Mutating an antibody Fv against a bacterial four helix bundle protein

The target, a bacterial four helix bundle protein (residues written without a prefix): MAGLSELEIYKIAVDLSENGWIIYEGLPKTHKYHIGDQVLRSLDSIAANIAEGYGRYHYKDSLRFYYNARGSLWEAKFWIETLNKRNLIIKDFYNPTLQMIEKEGVKLNNFINSIKRIL

The starting Fv (heavy chain H: and light chain L:, each numbered sequentially): VH: QVQLVESGGGVVRPGRSLRLSCAASGFTDKHTLDNWVRQAPGKGLEWVAYIVRVQLFKYYRDSVKGRFTISRDDSKNTLYLQMNSLRTEDTAVYYCARDAPPDRGDKSQRPAMDVWGLGTTVTVSS VL: DIVMTQSPLSLSVTPGEPASISCRSSQSLLTGDIINLLDWYLQKPGHSPQLLIYLASNRASGVPDRFSGSGSGTEYTLKISRVEAEDVGVYYCMQMHGEPYTFGQGTKLEIK

This is the structural model for those sequences.
């Protein structure tokens, strides 16, 4: 079985989590403790849910966490777009993060479908 | 640990300019926010401006907006305050102050302005 | 601008006795329903300000446990359980809820 760290959806999710920290760190203090916390939590949750799904014994149990990861990905997209609307993120962070979210969405859907096919 | 040392203060006439510098000694750190705070003789503390290190968001108090510019040179770990069109009301000791480095493991425990410089004196008089 | 009002402005305390300083804001400093964006500073005579308490209730590194902060919303308190000679100076609260950041007027603490 391939290790978690070699799984492409997990690698992208970890990179999203690291981008989340950089974005959070760059926010003015007045914005960190609300919108900043929501951005960081949703980005971190993608990788956390993939890791938990990977650790489950049964594929049915794993799918629940992979669905949760997908939910977190959509939430993260909302918060990243909200930062942009509020002029709280510059293009150098915004564009790459959205690009990674789109890529992760495709790969996570494919991964979920591959699990469903063996059930 | 990290020490902050301001320089560039002096005595000038109204309408002139000064540039304050705040050099950090010690190891390079990743503070996210730098402040200038001033104190007029015999008066209380007054916040002047801050710059967010990442993304470079800047904010100024209204009385200095358009006259003062805060900036940072990360390669020199140095904070600047360019002060133009100085007024007698700008007479103060100017401190730089830096927020503690962020701790990713515990974001709820973030000290603010826990490192202060020694101050540099700006006197604006005719 | 958020106005910060300290009380008292001057305080004279016998060594070993408690002291209490109030700080009131013109609007709530509560952010995200849990975080109070208020700090306390001490400026000892002839020195730069130093952080005592951050986010209303957290002691900064090296600050003795006789210092404590409390409060929420618009009302905040700094307490010294047992005043010592080294506690002399001017105490400031500062809000970071909104720009510009603003300080209280300061409270001068002296020993009787």
């Amino acid at each position: 079985m391939a290790g978690l760290s070699e799984l492409e959806i997990y690698k992208i999710a970890v990179d999203l989590s690291e981008n989340g920290w950089i974005i959070y760190e760059g926010l003015p203090k007045t914005h960190k403790y609300h919108i900043g916390d929501q951005v960081l939590r949703s980005l971190d949750s993608i990788a956390a849910n993939i890791a938990e799904g990977y650790g489950r014994y049964h594929y049915k149990d794993s799918l629940r966490f992979y669905y949760n990861a997908r939910g977190s990905l959509w939430e993260a997209k909302f918060w990243i777009e909200t930062l942009n609307k509020r002029n709280l993120i510059i293009k150098d962070f915004y564009n790459p993060t959205l690009q990674m979210i789109e890529k992760e969405g495709v790969k996570l859907n494919n991964f979920i479908n591959s699990i469903k096919r063996i059930l | 640990q990290v020490q902050l040392v301001e320089s560039g203060g002096g005595v000038v006439r109204p309408g002139r300019s000064l540039r304050l510098s705040c050099a950090a000694s010690g190891f390079t750190d990743k503070h996210t926010l730098d402040n200038w705070v001033r104190q007029a003789p015999g008066k209380g503390l007054e916040w002047v401006a801050y710059i967010v290190r990442v993304q470079l968001f800047k904010y100024y108090r209204d009385s200095v907006k358009g006259r003062f510019t805060i900036s940072r040179d990360d390669s020199k770990n140095t904070l600047y305050l360019q002060m133009n069109s100085l007024r007698t009301e700008d007479t103060a000791v100017y401190y730089c102050a830096r927020d503690a480095p962020p701790d990713r493991g515990d974001k709820s425990q973030r000290p603010a302005m826990d490192v202060w410089g020694l101050g540099t004196t700006v006197t604006v008089s005719s | 601008d958020i106005v910060m009002t300290q009380s008292p402005l001057s305080l004279s305390v016998t060594p070993g006795e408690p002291a209490s300083i109030s700080c009131r804001s013109s609007q709530s400093l509560l952010t995200g329903d849990i975080i109070n964006l208020l700090d306390w500073y001490l400026q000892k005579p002839g020195h730069s300000p130093q952080l005592l308490i951050y986010l209303a209730s957290n002691r900064a590194s090296g600050v003795p446990d006789r210092f404590s902060g409390s409060g929420s919303g618009t009302e905040y308190t700094l307490k010294i359980s047992r005043v010592e000679a080294e506690d002399v100076g001017v105490y400031y609260c500062m809000q970071m809820h909104g720009e510009p950041y603003t300080f209280g007027q300061g409270t001068k603490l002296e020993i009787k």

All structures and outcomes here are computed rather than measured, so read every binding effect as a prediction.

Round 1. Q: How do H:His31→Lys, H:Pro102→Lys and H:Pro111→Asp rate as a change to binding? A: Neutral, by prediction, so the start remains the running best. H:Asp111 adds a salt bridge to target Lys32 and hydrogen bonds to Lys29 and Tyr33, while position H:102 trades Glu25 packing for a hydrogen bond to Tyr24. H:Lys107, however, leaves Trp21, Tyr24 and Leu40, which may cancel the gains.

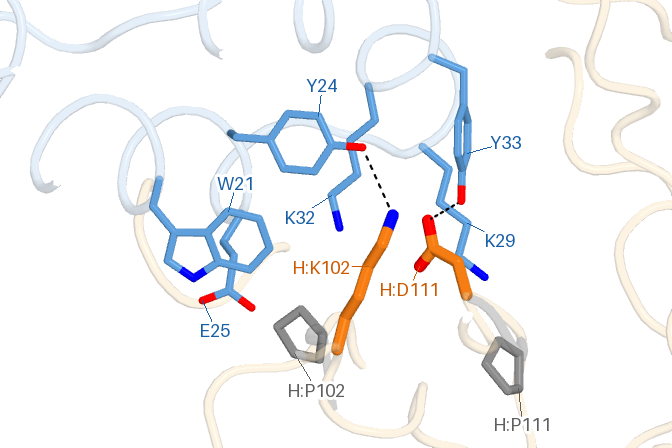
H:Pro111→Asp and H:Pro102→Lys, with old side chains gray, new ones orange and target residues, including Tyr24, Lys29, Lys32 and Tyr33, blue. Dashes in these pictures mark polar contacts in a single prediction; the text follows the consensus of the predictions, so the two can differ.

Round 2. Q: Are H:Phe57→Tyr, H:Lys107→Thr and L:Tyr101→Ala harmful or helpful to the complex? A: Harmful, as modelled, and they are dropped. H:Phe57 originally rests against Pro28, Asn87 and Leu88, and H:Lys107 against Trp21, Tyr24 and Leu40. Either patch may suffer, but the variant cannot be placed reliably.

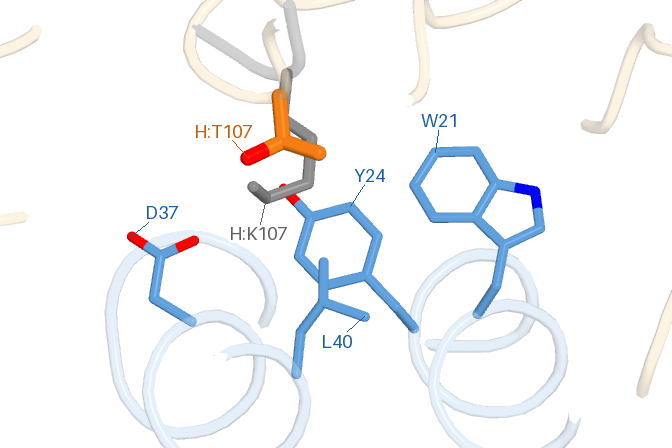
H:Lys107→Thr beside target Trp21, Tyr24, Asp37 and Leu40.

Round 3. Q: Weaker or stronger: the binder with H:Gln55→Ala, H:Tyr59→Trp, H:Arg104→Ser and L:Gly98→Ala? A: Predicted to be far weaker; the running best stays. H:Arg104 forms salt bridges with Glu18 and Asp44, and H:Gln55 hydrogen-bonds to the backbone of Leu88 and Ile90. The new contacts are uncertain, but serine and alanine are probably too short to replace those links.

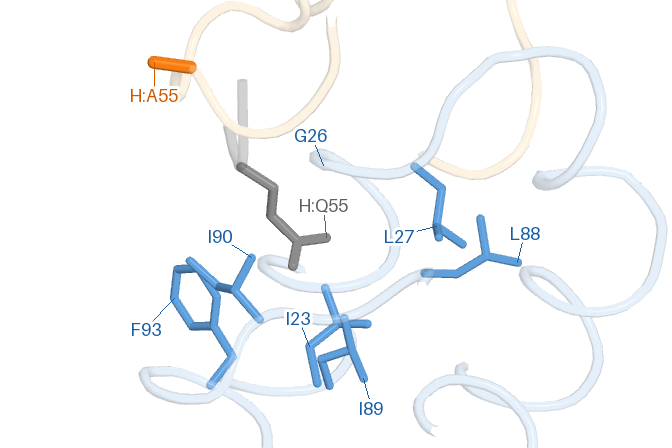
H:Gln55→Ala overlaid on the earlier pose, near target Leu88, Ile90 and Phe93.

Round 4. Q: How do H:Tyr50→Phe and L:Leu55→Val rate for binding? A: Harmful, the prediction suggests, and neither is kept. H:Tyr50 lies against Pro28, while L:Leu55 only grazes Tyr33. With no dependable structure for the variant, these contacts do not explain why such conservative mutations hurt.

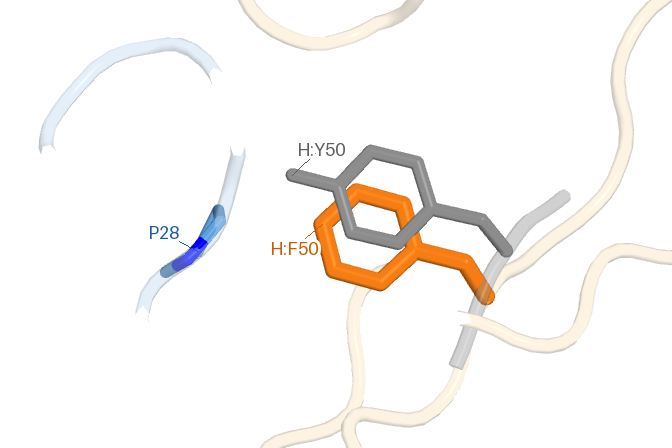
H:Tyr50→Phe beside target Pro28.

Round 5. Q: Do H:Tyr50→Phe, H:Gln55→Ile, H:Asp99→Glu and L:Ile35→Val harm or help the complex? A: They are predicted to harm it and are discarded. Isoleucine cannot make glutamine's side-chain hydrogen bonds, and the longer glutamate may misalign the salt bridge from H:Asp99 to Lys29. Both are inferences, as the new arrangement is unresolved.

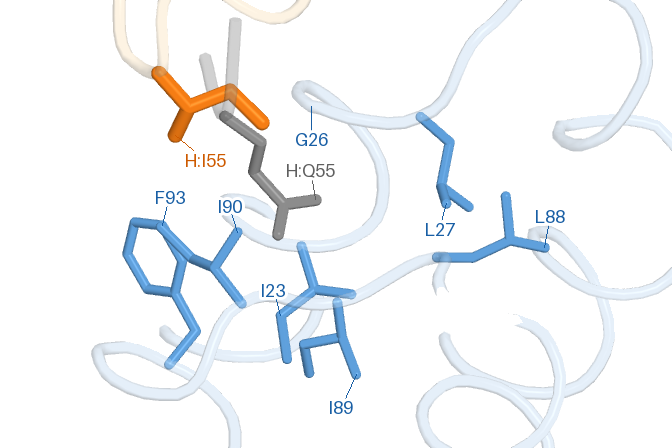
H:Gln55→Ile overlaid on the earlier pose, near target Leu88, Ile90 and Phe93.

Round 6. Q: Weaker or stronger: the binder with H:Thr32→Lys, H:Phe57→Val, H:Lys107→Tyr and H:Arg110→Leu? A: Much weaker, as computed, so nothing carries forward. The original residues touch Glu25, the Pro28 patch and the Trp21 patch. Reshaping all three contacts may be too disruptive, though no trustworthy pose shows which matters.

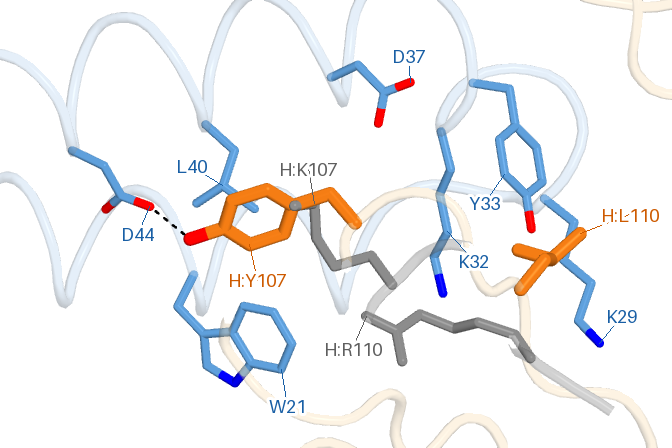
H:Lys107→Tyr and H:Arg110→Leu near target Trp21, Tyr33 and Leu40.

Round 7. Q: How do H:Arg104→Leu, H:Lys107→Met, L:Leu55→Glu and L:Glu99→Tyr rate for binding? A: Very harmful, by prediction; the running best is unchanged. The variant's placement is unclear, but leucine can neither pair with Glu18 and Asp44 nor hydrogen-bond to Ser17 as H:Arg104 does, a plausible part of the loss.

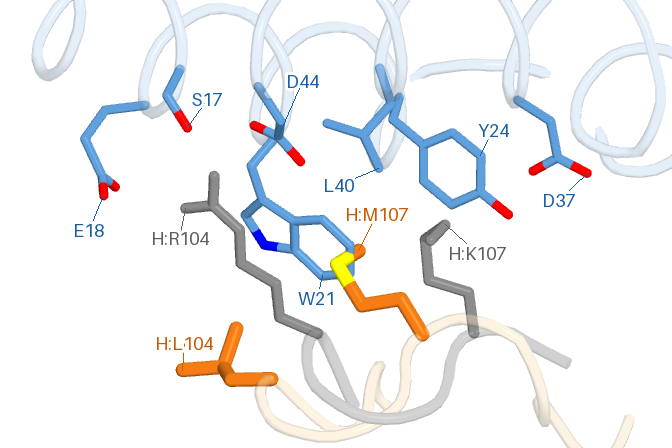
H:Lys107→Met and H:Arg104→Leu overlaid on the earlier pose, near target Glu18, Trp21 and Asp44.

Round 8. Q: Are H:Lys107→Asn and L:Gly32→Glu harmful or helpful to the complex? A: Harmful in the model, and both are dropped. Asparagine lacks the long carbon chain that lysine lays against Trp21, Tyr24 and Leu40, and glutamate adds bulk and charge where glycine skims Tyr33. Either could be responsible, since the new contacts are undetermined.

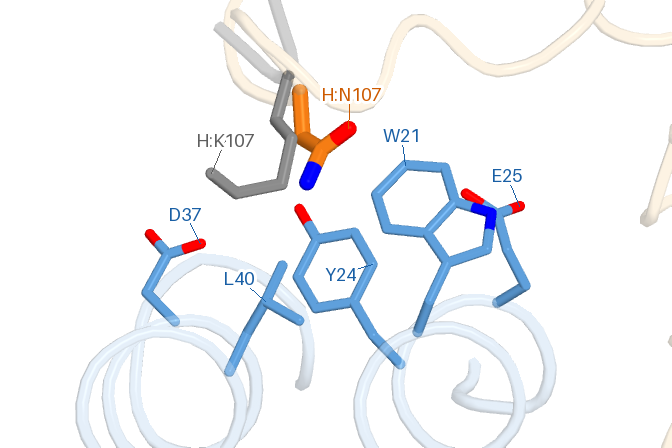
H:Lys107→Asn beside target Trp21, Tyr24 and Leu40.

Round 9. Q: Weaker or stronger: the binder with H:Thr32→Leu, H:Asp99→Phe, H:Arg104→Asn and H:Arg110→Phe? A: Expected to be far weaker, so it is set aside. No clear binding mode emerges. The set removes the charges that pair with Lys29, Glu18 and Asp44, and hydrophobic bulk is probably a poor substitute on so polar a surface.

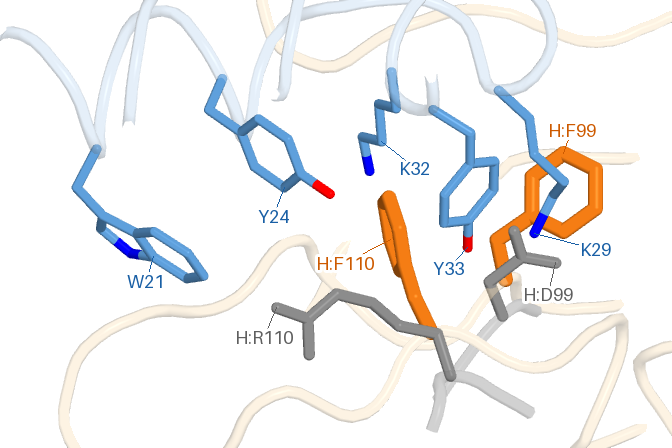
H:Arg110→Phe and H:Asp99→Phe overlaid on the earlier pose, near target Tyr24, Lys29 and Tyr33.

Round 10. Q: How do H:Phe57→Lys and L:Met96→Thr rate for binding? A: Most likely neutral, as computed, and not retained. H:Lys57 gives up phenylalanine's packing and only brushes Leu88 and Ile90, while H:Gln55 loses its hydrogen bond to Ile90. L:Thr96 preserves the Lys29 contact and L:Leu37 gains one, perhaps compensating. The ring at H:57 appears dispensable.

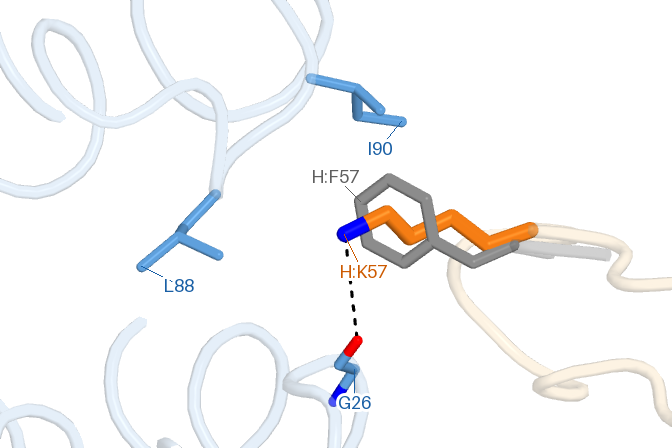
H:Phe57→Lys near target Gly26, Leu88 and Ile90, with the old binder overlaid on the new pose.

Round 11. Q: Do H:Leu33→Trp, H:Tyr59→Pro, L:Glu99→Gln and L:Tyr101→Pro harm or help the complex? A: The prediction is harm, so the running best stands. L:Glu99 sits against Thr30, and the other three only just reach Pro28 or Lys29. The prolines might distort the backbone, or tryptophan crowd the site, but the modelled complex is too uncertain to tell.

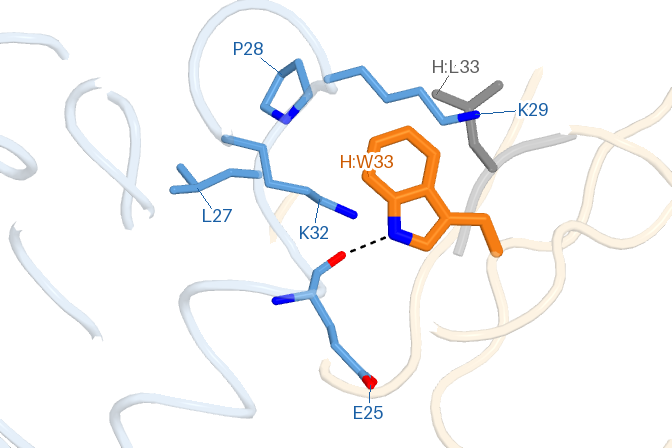
H:Leu33→Trp near target Glu25, Pro28 and Lys29.

Round 12. Q: Weaker or stronger: the binder with H:Gln55→Met, H:Phe57→Gln, L:Gly32→Ile and L:Tyr101→Trp? A: Far weaker by prediction, and not kept. Methionine cannot reproduce the hydrogen bonds from H:Gln55 to Leu88 and Ile90, and both light-chain mutations add bulk where contact is marginal. Without a reliable pose, these remain possible causes.

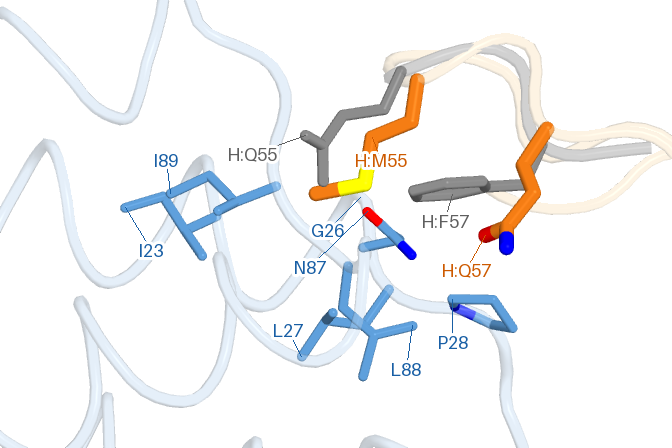
H:Gln55→Met and H:Phe57→Gln overlaid on the earlier pose, near target Pro28, Asn87 and Leu88.

Round 13. Q: How do H:Pro102→Gln and H:Pro111→Asp rate for binding? A: Beneficial, as predicted, and this becomes the running best. Where proline makes no steady contact, H:Asp111 forms salt bridges with Lys29 and Lys32 and hydrogen-bonds to Tyr33. Position H:102 exchanges packing against Trp21 and Glu25 for hydrogen bonds to Lys32 and Tyr33. These gains apparently outweigh losing the contacts of H:Thr32 with Glu25 and the packing of H:Gln55 against Ile90. The same aspartate appears in the neutral round 1, so its companions matter: uncharged glutamine may suit this lysine-rich patch better than another lysine.

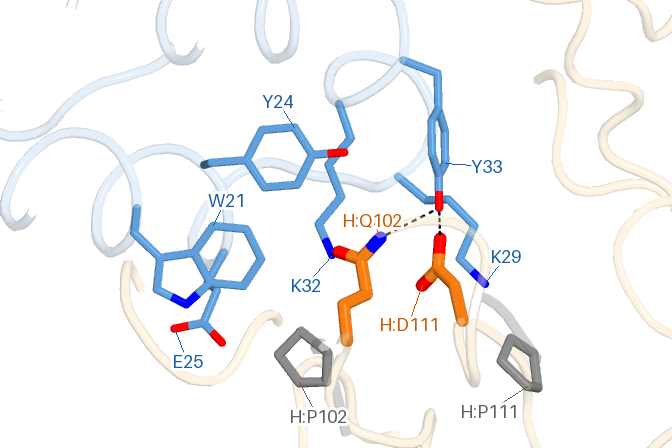
H:Pro102→Gln and H:Pro111→Asp near target Lys29, Lys32 and Tyr33.

Round 14. Q: Are H:Ser108→His and L:Thr31→Val harmful or helpful to the complex? A: Neither; the prediction is roughly neutral, and the round 13 design stays. H:His108 gains contact with Tyr33, and L:Val31 reaches His34 as well as Tyr33. H:Gln102 loses its hydrogen bond to Tyr33, possibly offsetting the extra packing.

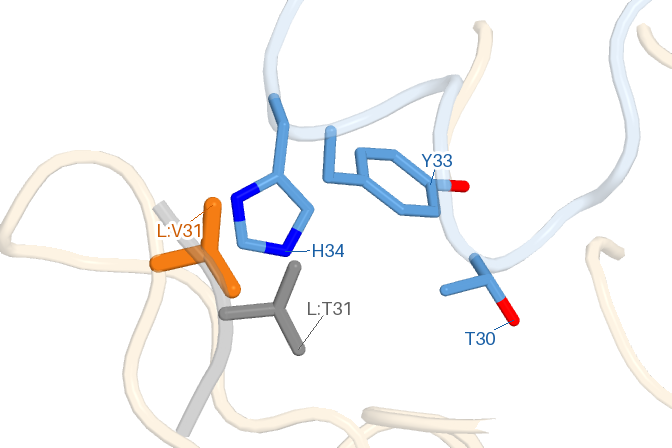
L:Thr31→Val beside target Thr30, Tyr33 and His34.

Round 15. Q: Weaker or stronger: the binder with H:Leu33→Gln, H:Lys107→Pro and H:Ser108→His? A: Stronger, as modelled, and all three join the running best. H:Pro107 still lies against Trp21 and Tyr24 but gives up lysine's Leu40 contact and Asp37 salt bridge. H:His108 now hydrogen-bonds to Asp37 and touches Tyr33, perhaps because proline holds the loop in a suitable shape. H:Gln55 regains its Ile90 packing, while position H:33 loosens on Lys29 and H:Gln102 loses its Tyr33 bond. No single mutation can take the credit.

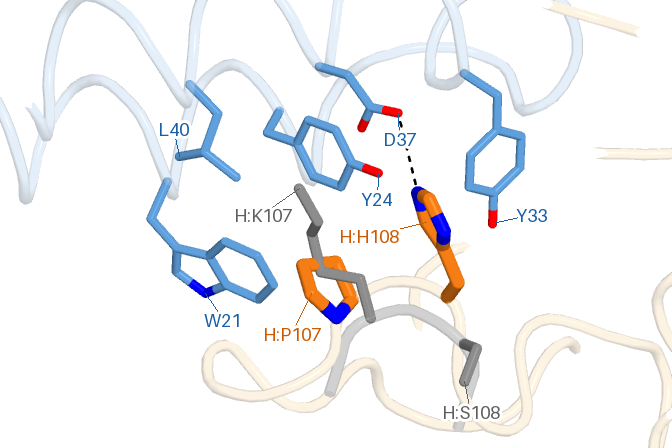
H:Lys107→Pro and H:Ser108→His near target Trp21, Tyr24, Tyr33 and Asp37.

Round 16. Q: How do H:Tyr50→Trp, H:Asp99→Lys and L:Gly32→Leu rate for binding? A: Very harmful, by prediction, so the round 15 design stays. Reversing the charge at H:99 probably turns attraction to Lys29 into repulsion. The larger side chains near Pro28 and Tyr33 may also crowd the interface, though the variant's geometry is unsettled.

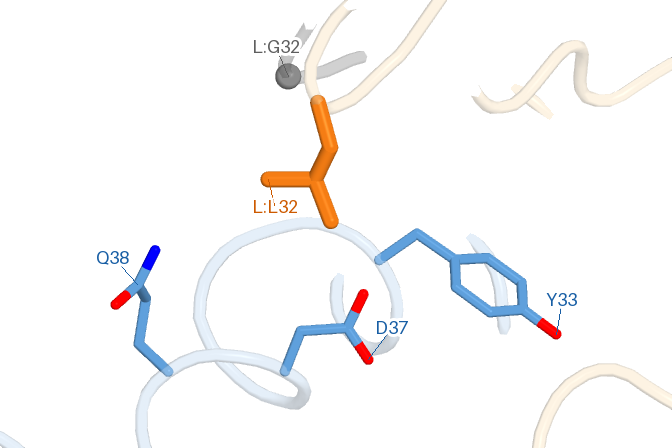
L:Gly32→Leu near target Tyr33, Asp37 and Gln38.

Round 17. Q: Do H:Val52→Ser, H:Val54→Arg, H:Phe57→Met and L:Thr31→Val harm or help the complex? A: They are predicted to help, and all four are kept. H:Arg54 trades valine's Gly26 and Phe93 contacts for Ile22 packing and a salt bridge to Glu25. H:Met57 lies against Leu88 and Ile90, H:Ser52 sheds most of valine's packing, and position L:31 shifts from Tyr33 to Thr30. H:Arg53 gains contact with Glu25 but approaches the like-charged Lys32, H:Tyr50 leaves Pro28, and hydrogen bonds to Gly26 and Thr30 disappear. The new charge pairing and packing plausibly outweigh these costs, although no mutation is tested alone.

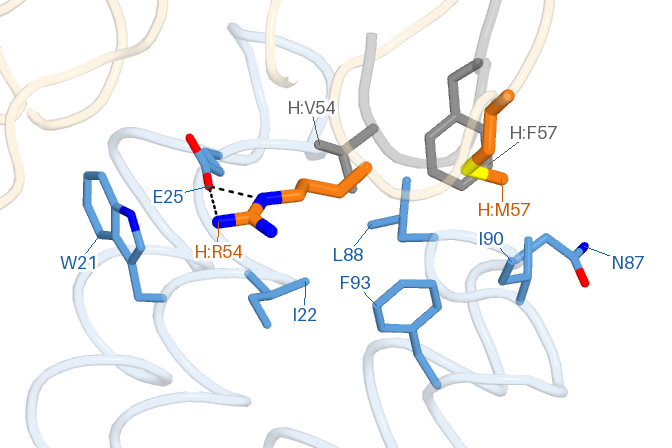
H:Val54→Arg and H:Phe57→Met near target Ile22, Glu25, Leu88 and Ile90.

The overall best combines rounds 13, 15 and 17. It is predicted to bind far better than the start, with moderate confidence in its modelled interface.

Its sequence: VH: QVQLVESGGGVVRPGRSLRLSCAASGFTDKHTQDNWVRQAPGKGLEWVAYISRRQLMKYYRDSVKGRFTISRDDSKNTLYLQMNSLRTEDTAVYYCARDAPQDRGDPHQRDAMDVWGLGTTVTVSS VL: DIVMTQSPLSLSVTPGEPASISCRSSQSLLVGDIINLLDWYLQKPGHSPQLLIYLASNRASGVPDRFSGSGSGTEYTLKISRVEAEDVGVYYCMQMHGEPYTFGQGTKLEIK

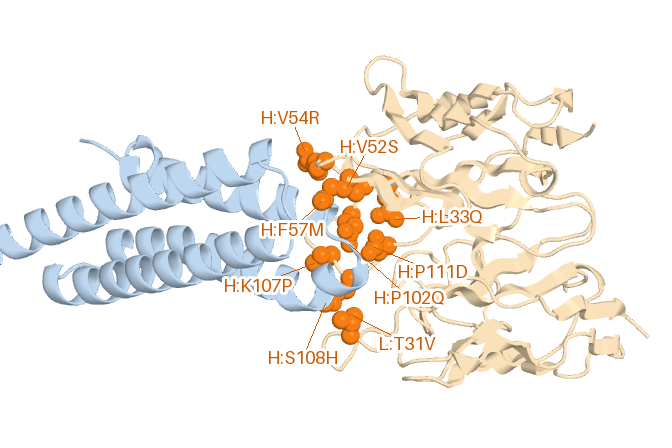
The final complex, with the target pale blue, the binder pale orange and side chains that differ from the start as orange spheres.

The predictions favor a binder that matches this target's charges, mainly through the heavy chain: aspartates at H:99 and H:111 for the Lys29 and Lys32 patch, arginine at H:104 for Glu18 and Asp44, and arginine at H:54 for Glu25. They also favor hydrogen-bonding side chains, with H:Gln55 reaching the Leu88 and Ile90 backbone, H:Gln102 reaching Lys32 and Tyr33, and H:His108 reaching Asp37. Nonpolar packing completes the interface, from H:Pro107 on Trp21 and Tyr24, H:Met57 on Leu88 and Ile90, and L:Val31, L:Ile35, L:Leu37 and L:Met96 around Lys29, Thr30 and Tyr33.

The predictions argue against replacing H:Arg104, H:Asp99 or H:Gln55, since every variant that does so fares worse, though always alongside other mutations. The same holds for H:Tyr50, L:Gly32 and L:Tyr101, for less evident reasons. Positions H:57 and H:107 can change in the right company, and the favored design keeps nonpolar contact at both.